# Fitting a minibinder to a bacterial nucleotidyltransferase

How does a small protein grip a surface where charged side chains mingle with aromatic rings and exposed backbone? Burying a polar group costs it water, so it needs a well-placed partner. That is the problem this largely helical site on a bacterial nucleotidyltransferase poses for an 82-residue minibinder.

Target: MIIDITPLEKAVARLREGLIRYQQDTADTQIRDGLIQRFEFTYELSHKLLRRWLAATAASPDAIHALTFQDLIRVGNEQGLLRGDWTAWRSYREMRARTSHTYDEDTALQVVAGIPAFLNEAEYLYGKLAERLR

Starting binder: MSEDLRRLRQIAEEFLRTGRVSDAEVAEFHAAFEAALSSDNEAAQDFMQAMREFVGDSDDPDFDRKVVEIRARRFLEALEQQ

Backbone model:
């Protein structure tokens, strides 16, 4: 399996741009909605590439497919691919679920408040995957 | 059995039968999941995530389908034990 991490590089760059733009005008709900959408995409891609990398490099790819989310994060941490632990990644999963309810102002603000930490995690993951692919 | 639980089961069973699921059905699963199950239900979470990856921009759809199949079976087994 060939793993292409260029989409993650682009997603992280777009998420950072959205965060910077949001910080200049936190009252603009269109900018905020765009930022949240970029978070959604970056989260999905981060999770997907982590799983794909671990499966492609495991002695038993089928064992990776069977991992729960918590065990996937544990293995990712053991291999030095992740900065955050289970507590952090459970929080990111909760943020991702809340994006279905960001028509609610308080929910949208809760999601946005967590995006800086997630951005740092996604940048870390991208950097580690890029090192491994060179 | 609640209507939400029935819908969750139906989506998993149909995937095992057909190998297909739509974006709309994944969204229905998420809504029914939030209505009927704890956010700590890891079997449901894992199945939902696998479906999102399968319907998204997949670079290996046969691989992603196999993951969804594993997670669908696990989810249905977990429902039967409750």
């Amino acid at each position: 399996m060939i793993i292409d991490i260029t989409p993650l590089e682009k997603a992280v760059a777009r998420l950072r741009e959205g965060l910077i733009r949001y910080q200049q005008d936190t009252a603009d709900t269109q900018i905020r909605d765009g930022l949240i959408q970029r978070f959604e995409f970056t989260y999905e891609l981060s999770h997907k590439l982590l799983r794909r990398w671990l499966a492609a490099t495991a002695a038993s790819p089928d064992a990776i497919h069977a991992l729960t989310f918590q065990d996937l994060i544990r293995v990712g941490n053991e291999q030095g691919l992740l900065r955050g632990d289970w507590t952090a990644w459970r929080s990111y999963r909760e943020m991702r679920a809340r994006t279905s309810h960001t028509y609610d102002e308080d929910t949208a603000l809760q999601v946005v408040a967590g995006i800086p930490a997630f951005l740092n995690e996604a940048e870390y993951l991208y950097g580690k995957l890029a090192e491994r692919l060179r | 059995m609640s209507e939400d639980l029935r819908r969750l089961r139906q989506i998993a069973e149909e995937f095992l039968r057909t190998g297909r699921v739509s974006d709309a059905e994944v969204a229905e699963f998420h809504a029914a999941f939030e209505a009927a199950l704890s956010s700590d239900n890891e079997a449901a979470q894992d199945f939902m995530q696998a479906m999102r990856e399968f319907v998204g921009d997949s670079d290996d759809p046969d691989f992603d389908r196999k993951v969804v199949e594993i997670r669908a079976r696990r989810f249905l087994e977990a429902l039967e034990q409750q």

All structures and outcomes here are computed, not measured, and real binding may differ. Each trial makes one replacement in the parent sequence, the best design so far.

## 1. Position 45, helix 3

Does p.Gln45Leu do anything to binding? Not really: it is predicted to be neutral. The binder's glutamine rests against target Arg93, which leucine only grazes. A few contacts elsewhere also disappear, apparently at little cost.

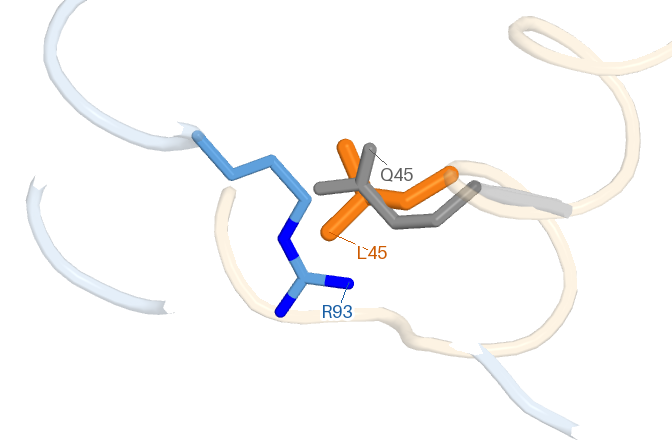
p.Gln45Leu beside target Arg93, with the old side chain gray, the new one orange and target residues blue. Dashes in these pictures mark polar contacts in a single prediction; a bond that most other predictions lack is treated as absent in the text.

## 2. Position 59, loop

Will p.Asp59Glu let the binder engage more strongly? No, about as strongly in the model. The longer acid loses aspartate's salt bridge to target Arg52 and approaches the similarly charged target Asp4, suggesting that this bridge is dispensable here.

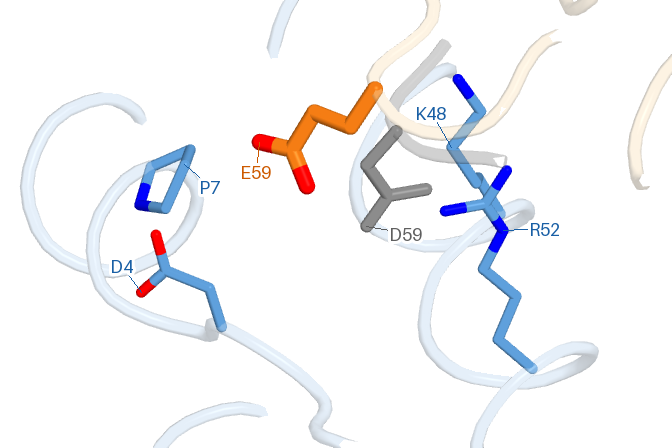
p.Asp59Glu with target Asp4, Lys48 and Arg52.

## 3. Position 53, helix 3

Does the p.Glu53Val variant bind less well than the parent sequence? Yes, less well by prediction. Valine still touches target Lys48 but cannot reproduce glutamate's hydrogen bond to target His47 or salt bridge to target Arg51. This spot probably needs a polar tip.

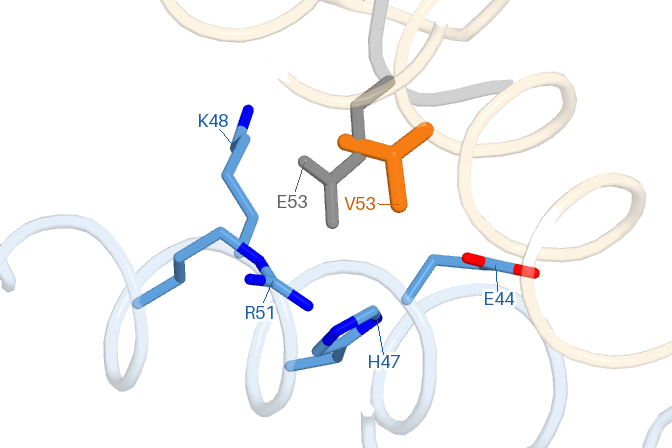
p.Glu53Val with target His47, Lys48 and Arg51.

## 4. Position 64, helix 4

True or false: with p.Asp64Tyr, the binder no longer binds as well? False; it is expected to bind about as well. Salt bridges to target Arg51 and Arg52 give way to packing against target Lys48 and a hydrogen bond to its backbone, seemingly an even trade. The starting binder remains the parent sequence.

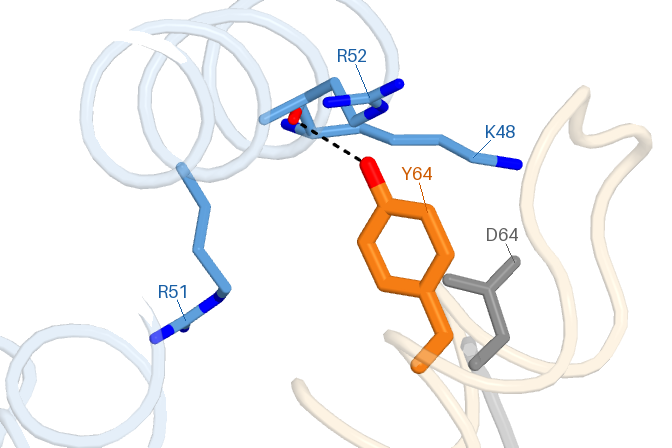
p.Asp64Tyr with target Lys48, Arg51 and Arg52.

## 5. Position 74, helix 4

Does p.Arg74Thr reduce binding? No, predicted binding rises greatly, and threonine is carried forward. Arginine touches target Ala66 and hydrogen-bonds to its backbone, whereas threonine makes no lasting contact. Binder Arg71 takes over that bond, and binder Ile70 now reaches the same alanine. Removing the long side chain may let its neighbors settle better.

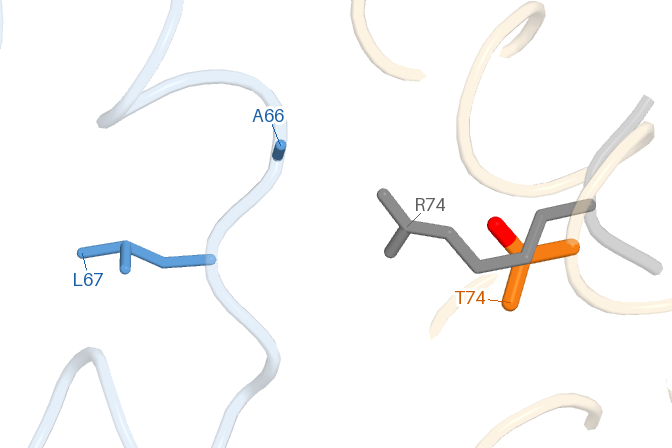
p.Arg74Thr with target Ala66 and Leu67.

## 6. Position 34, helix 2

Does p.Glu34Lys affect binding at all? Yes, it sharply weakens predicted binding. Glutamate lies against target His101 and hydrogen-bonds to it; with lysine, no reliable bound arrangement emerges. The charge reversal plausibly removes a needed hydrogen-bond acceptor.

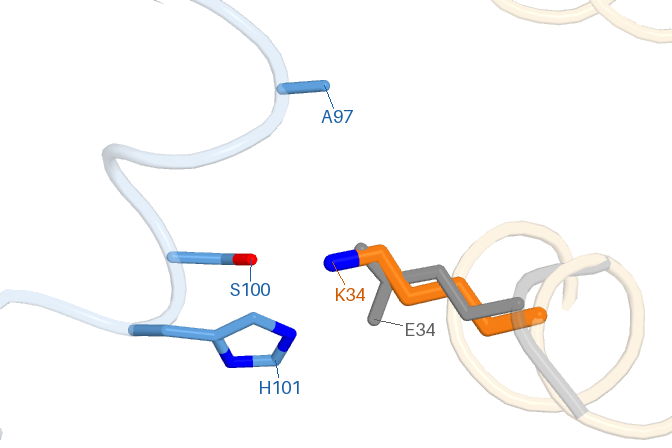
p.Glu34Lys with target Ala97, Ser100 and His101.

## 7. Position 70, helix 4

Will p.Ile70Ala let the binder engage more strongly? Yes, more strongly in the model, so alanine joins Thr74 in the parent sequence. Isoleucine touches target His65 and Ala66, alanine only the latter. In helix 3, binder Glu42 gains a salt bridge to target Arg90, while binder Asp46 gains one to target Arg93 and packs against target Phe69. Although polar bonds to target Glu44 are lost, less bulk seems to seat the binder better.

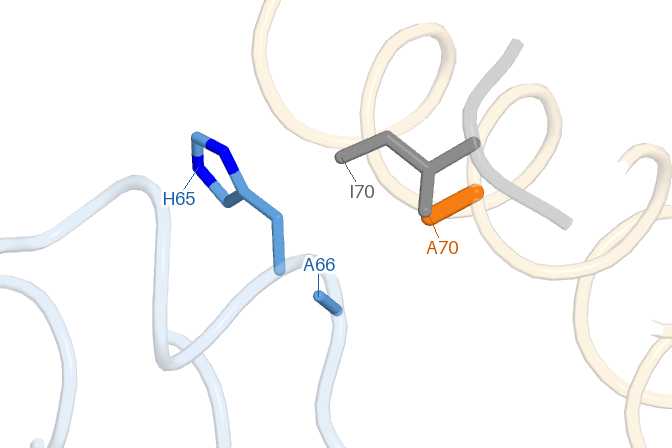
p.Ile70Ala with target His65 and Ala66.

## 8. Position 74, helix 4

Does the p.Thr74Arg variant bind less well than the parent sequence? Yes, the prediction is weaker binding. Unlike threonine, the restored arginine bonds to the backbone of target Ala66 and touches target Thr68, but binder packing against target Phe69 and Ala97 is lost. Its local gains appear to compromise the wider fit.

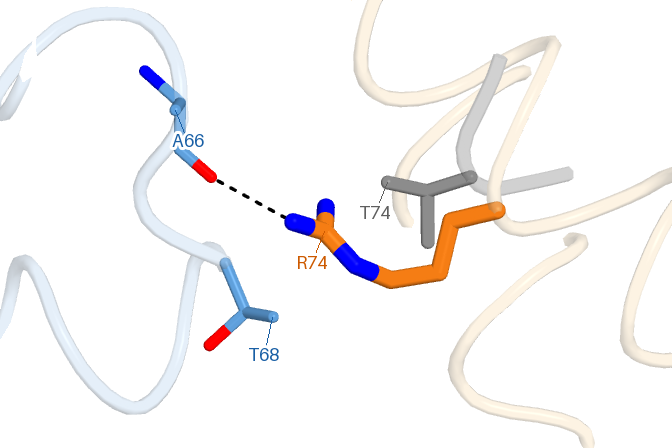
p.Thr74Arg with target Ala66 and Thr68.

## 9. Position 71, helix 4

True or false: with p.Arg71Asp, the binder no longer binds as well? True; predicted binding is far poorer, and the model cannot place the binder with confidence. Arginine donates a hydrogen bond to the backbone of target Ala66. Short, negative aspartate cannot donate that bond, a likely reason for the drop.

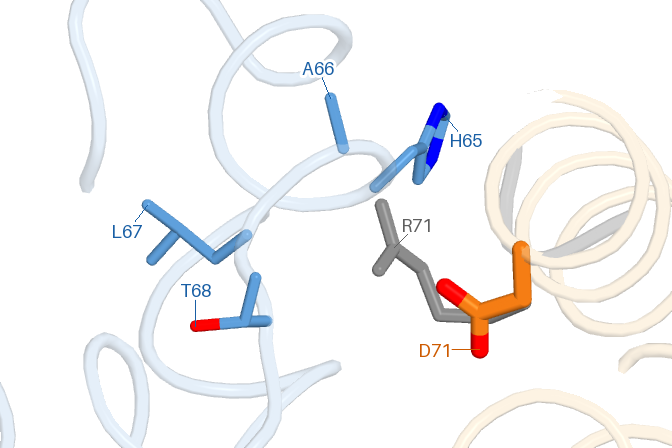
p.Arg71Asp laid onto the parent sequence's pose, with target His65, Ala66, Leu67 and Thr68.

## 10. Position 22, loop

Does p.Ser22Thr reduce binding? No, modelled binding holds. Neither small hydroxyl-bearing residue keeps contact with the target, and binder His30's lost packing against target Ala97 seems to matter little. Serine stays.

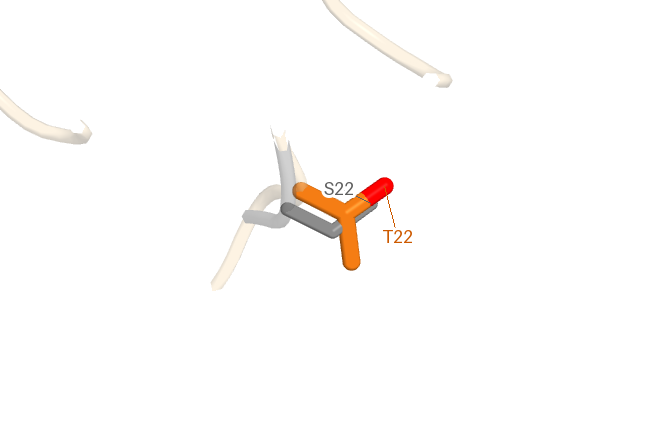
p.Ser22Thr, with no target residue near enough to draw.

## 11. Position 42, helix 3

Does p.Glu42Val do anything to binding? Yes, it is predicted to weaken it. Glutamate lies against target Trp86 and pairs with target Arg90 and Arg93. Valine, short and uncharged, holds none of them, and a new hydrogen bond from binder Gln45 to target Arg93 apparently cannot compensate.

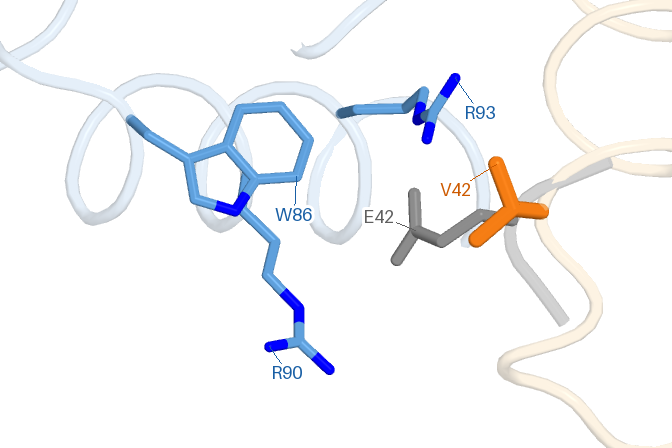
p.Glu42Val with target Trp86, Arg90 and Arg93.

## 12. Position 34, helix 2

Will p.Glu34Asn let the binder engage more strongly? No, far less strongly by prediction. Asparagine keeps the hydrogen bond to target His101 but not the packing, and the binder loses contacts with target Tyr43 and Arg90. Taken with the lysine result, this suggests that glutamate's length, charge or both matter beyond the bond itself.

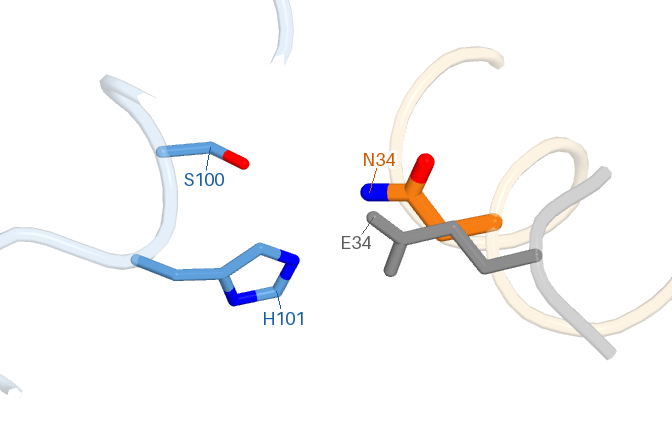
p.Glu34Asn with target Ser100 and His101.

## 13. Position 63, helix 4

Does the p.Phe63His variant bind less well than the parent sequence? Yes, much less well in the model. Phenylalanine nestles among target Arg51, Arg52, Ala55 and His65. Histidine hydrogen-bonds to target Arg51 and His65 but stops packing against Arg51 and Ala55, and helix 3 loses contacts too. This hollow appears to prefer a larger, nonpolar ring.

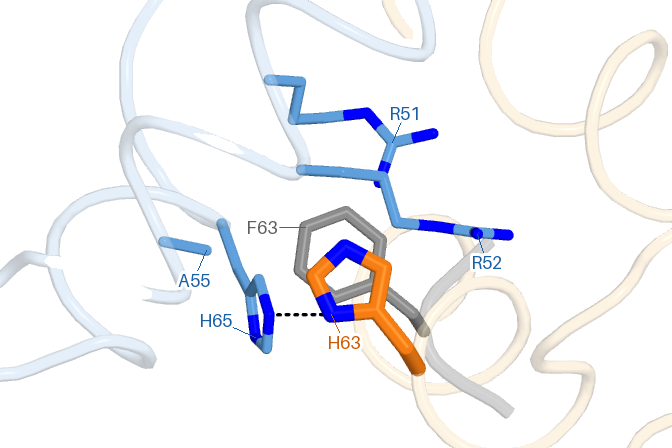
p.Phe63His with target Arg51, Arg52, Ala55 and His65.

## 14. Position 46, helix 3

True or false: with p.Asp46Gln, the binder no longer binds as well? True; expected binding falls steeply, leaving no trustworthy model of the complex. Aspartate touches target Phe69, hydrogen-bonds to its backbone and pairs with target Arg93. Longer and neutral, glutamine probably cannot serve both partners.

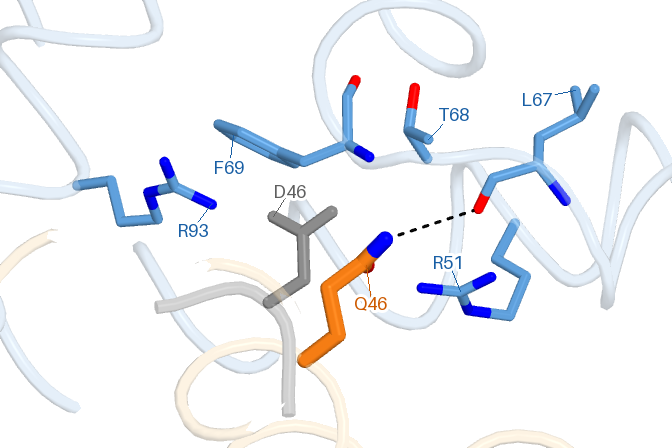
p.Asp46Gln with target Arg51, Phe69 and Arg93.

## 15. Position 42, helix 3

Does p.Glu42Arg reduce binding? Yes, predicted binding drops severely, and the binder's placement becomes uncertain. Where glutamate pairs with target Arg90 and Arg93, arginine would bring a third positive charge. Repulsion could explain why it fares worse than valine, which merely removes the attraction.

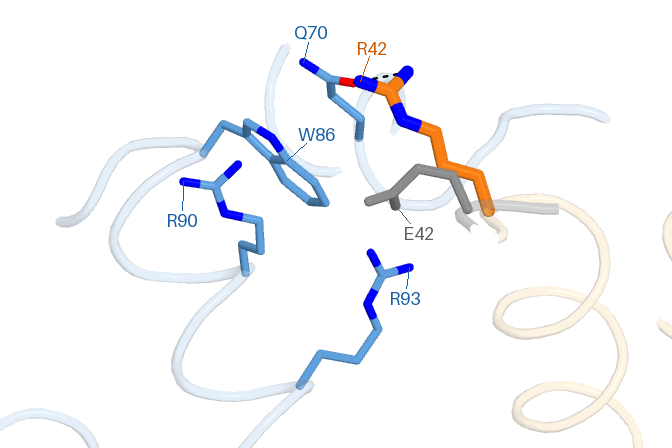
p.Glu42Arg with target Trp86, Arg90 and Arg93.

## 16. Position 59, loop

Does p.Asp59Tyr affect binding at all? Yes, it greatly weakens computed binding. Tyrosine only brushes target Arg52, aspartate's salt-bridge partner, and binder packing against target Trp86, Ala97 and His101 disappears. Glutamate lost the same bridge harmlessly in an earlier parent sequence, so the bulky ring may be shifting the binder, though the contacts do not show how.

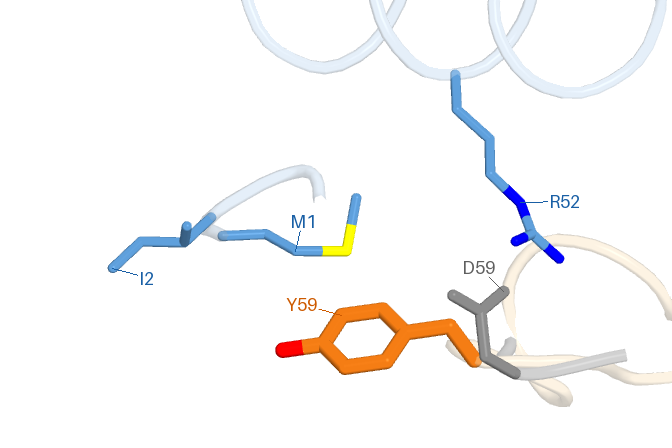
p.Asp59Tyr with target Met1, Ile2 and Arg52.

## 17. Position 70, helix 4

Will p.Ala70Met let the binder engage more strongly? No, far less strongly by prediction. Methionine touches target His65 as well as Ala66, just as isoleucine does. The gains that came with alanine, at target Phe69, Arg90 and Arg93, vanish, again suggesting that bulk here unseats helix 3.

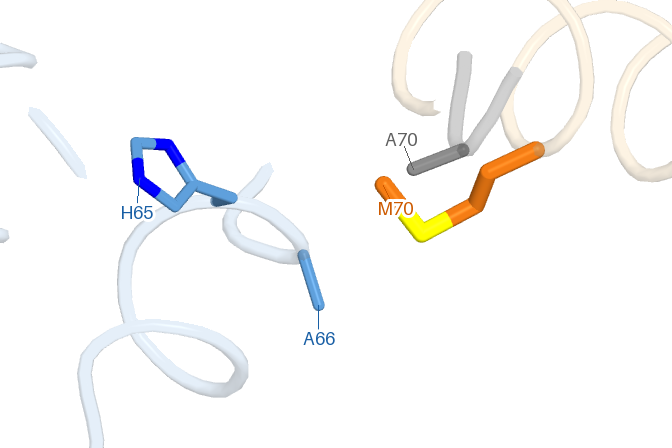
p.Ala70Met with target His65 and Ala66.

## What does this target want from a binder?

The best design carries p.Ile70Ala+p.Arg74Thr. It is predicted to bind far better than the starting binder, with a confidently modelled interface.

Final binder: MSEDLRRLRQIAEEFLRTGRVSDAEVAEFHAAFEAALSSDNEAAQDFMQAMREFVGDSDDPDFDRKVVEARARTFLEALEQQ

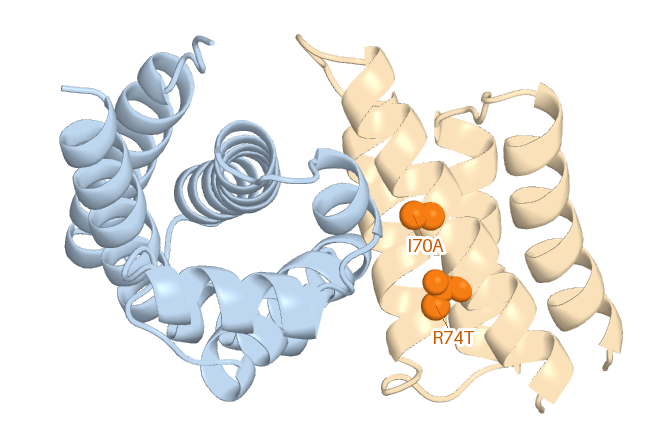
The final complex, with the target pale blue, the binder pale orange and the side chains changed from the start as orange spheres.

The predictions favor acidic binder residues at three places: Glu34 against target His101, Glu42 beside target Arg90 and Arg93, and Asp46 between target Arg93 and the Phe69 backbone. They also favor binder Glu53 as a polar partner for target His47, Phe63 as a nonpolar ring near target Ala55 and His65, and Arg71 as a donor to the target's Ala66 backbone.

Small side chains do best at binder positions 70 and 74, even though larger ones touch more of the target. Positions 22, 45 and 64 each tolerate the one replacement tried, and 59 accepts either acid.

The predictions argue against reversing the charge at binder positions 34, 42 or 71, putting neutral amides at 34 or 46, placing a polar ring at 63, and adding bulk at 59, 70 or 74. Here, a side chain's effect on the whole interface seems to count for more than the contacts it adds on its own.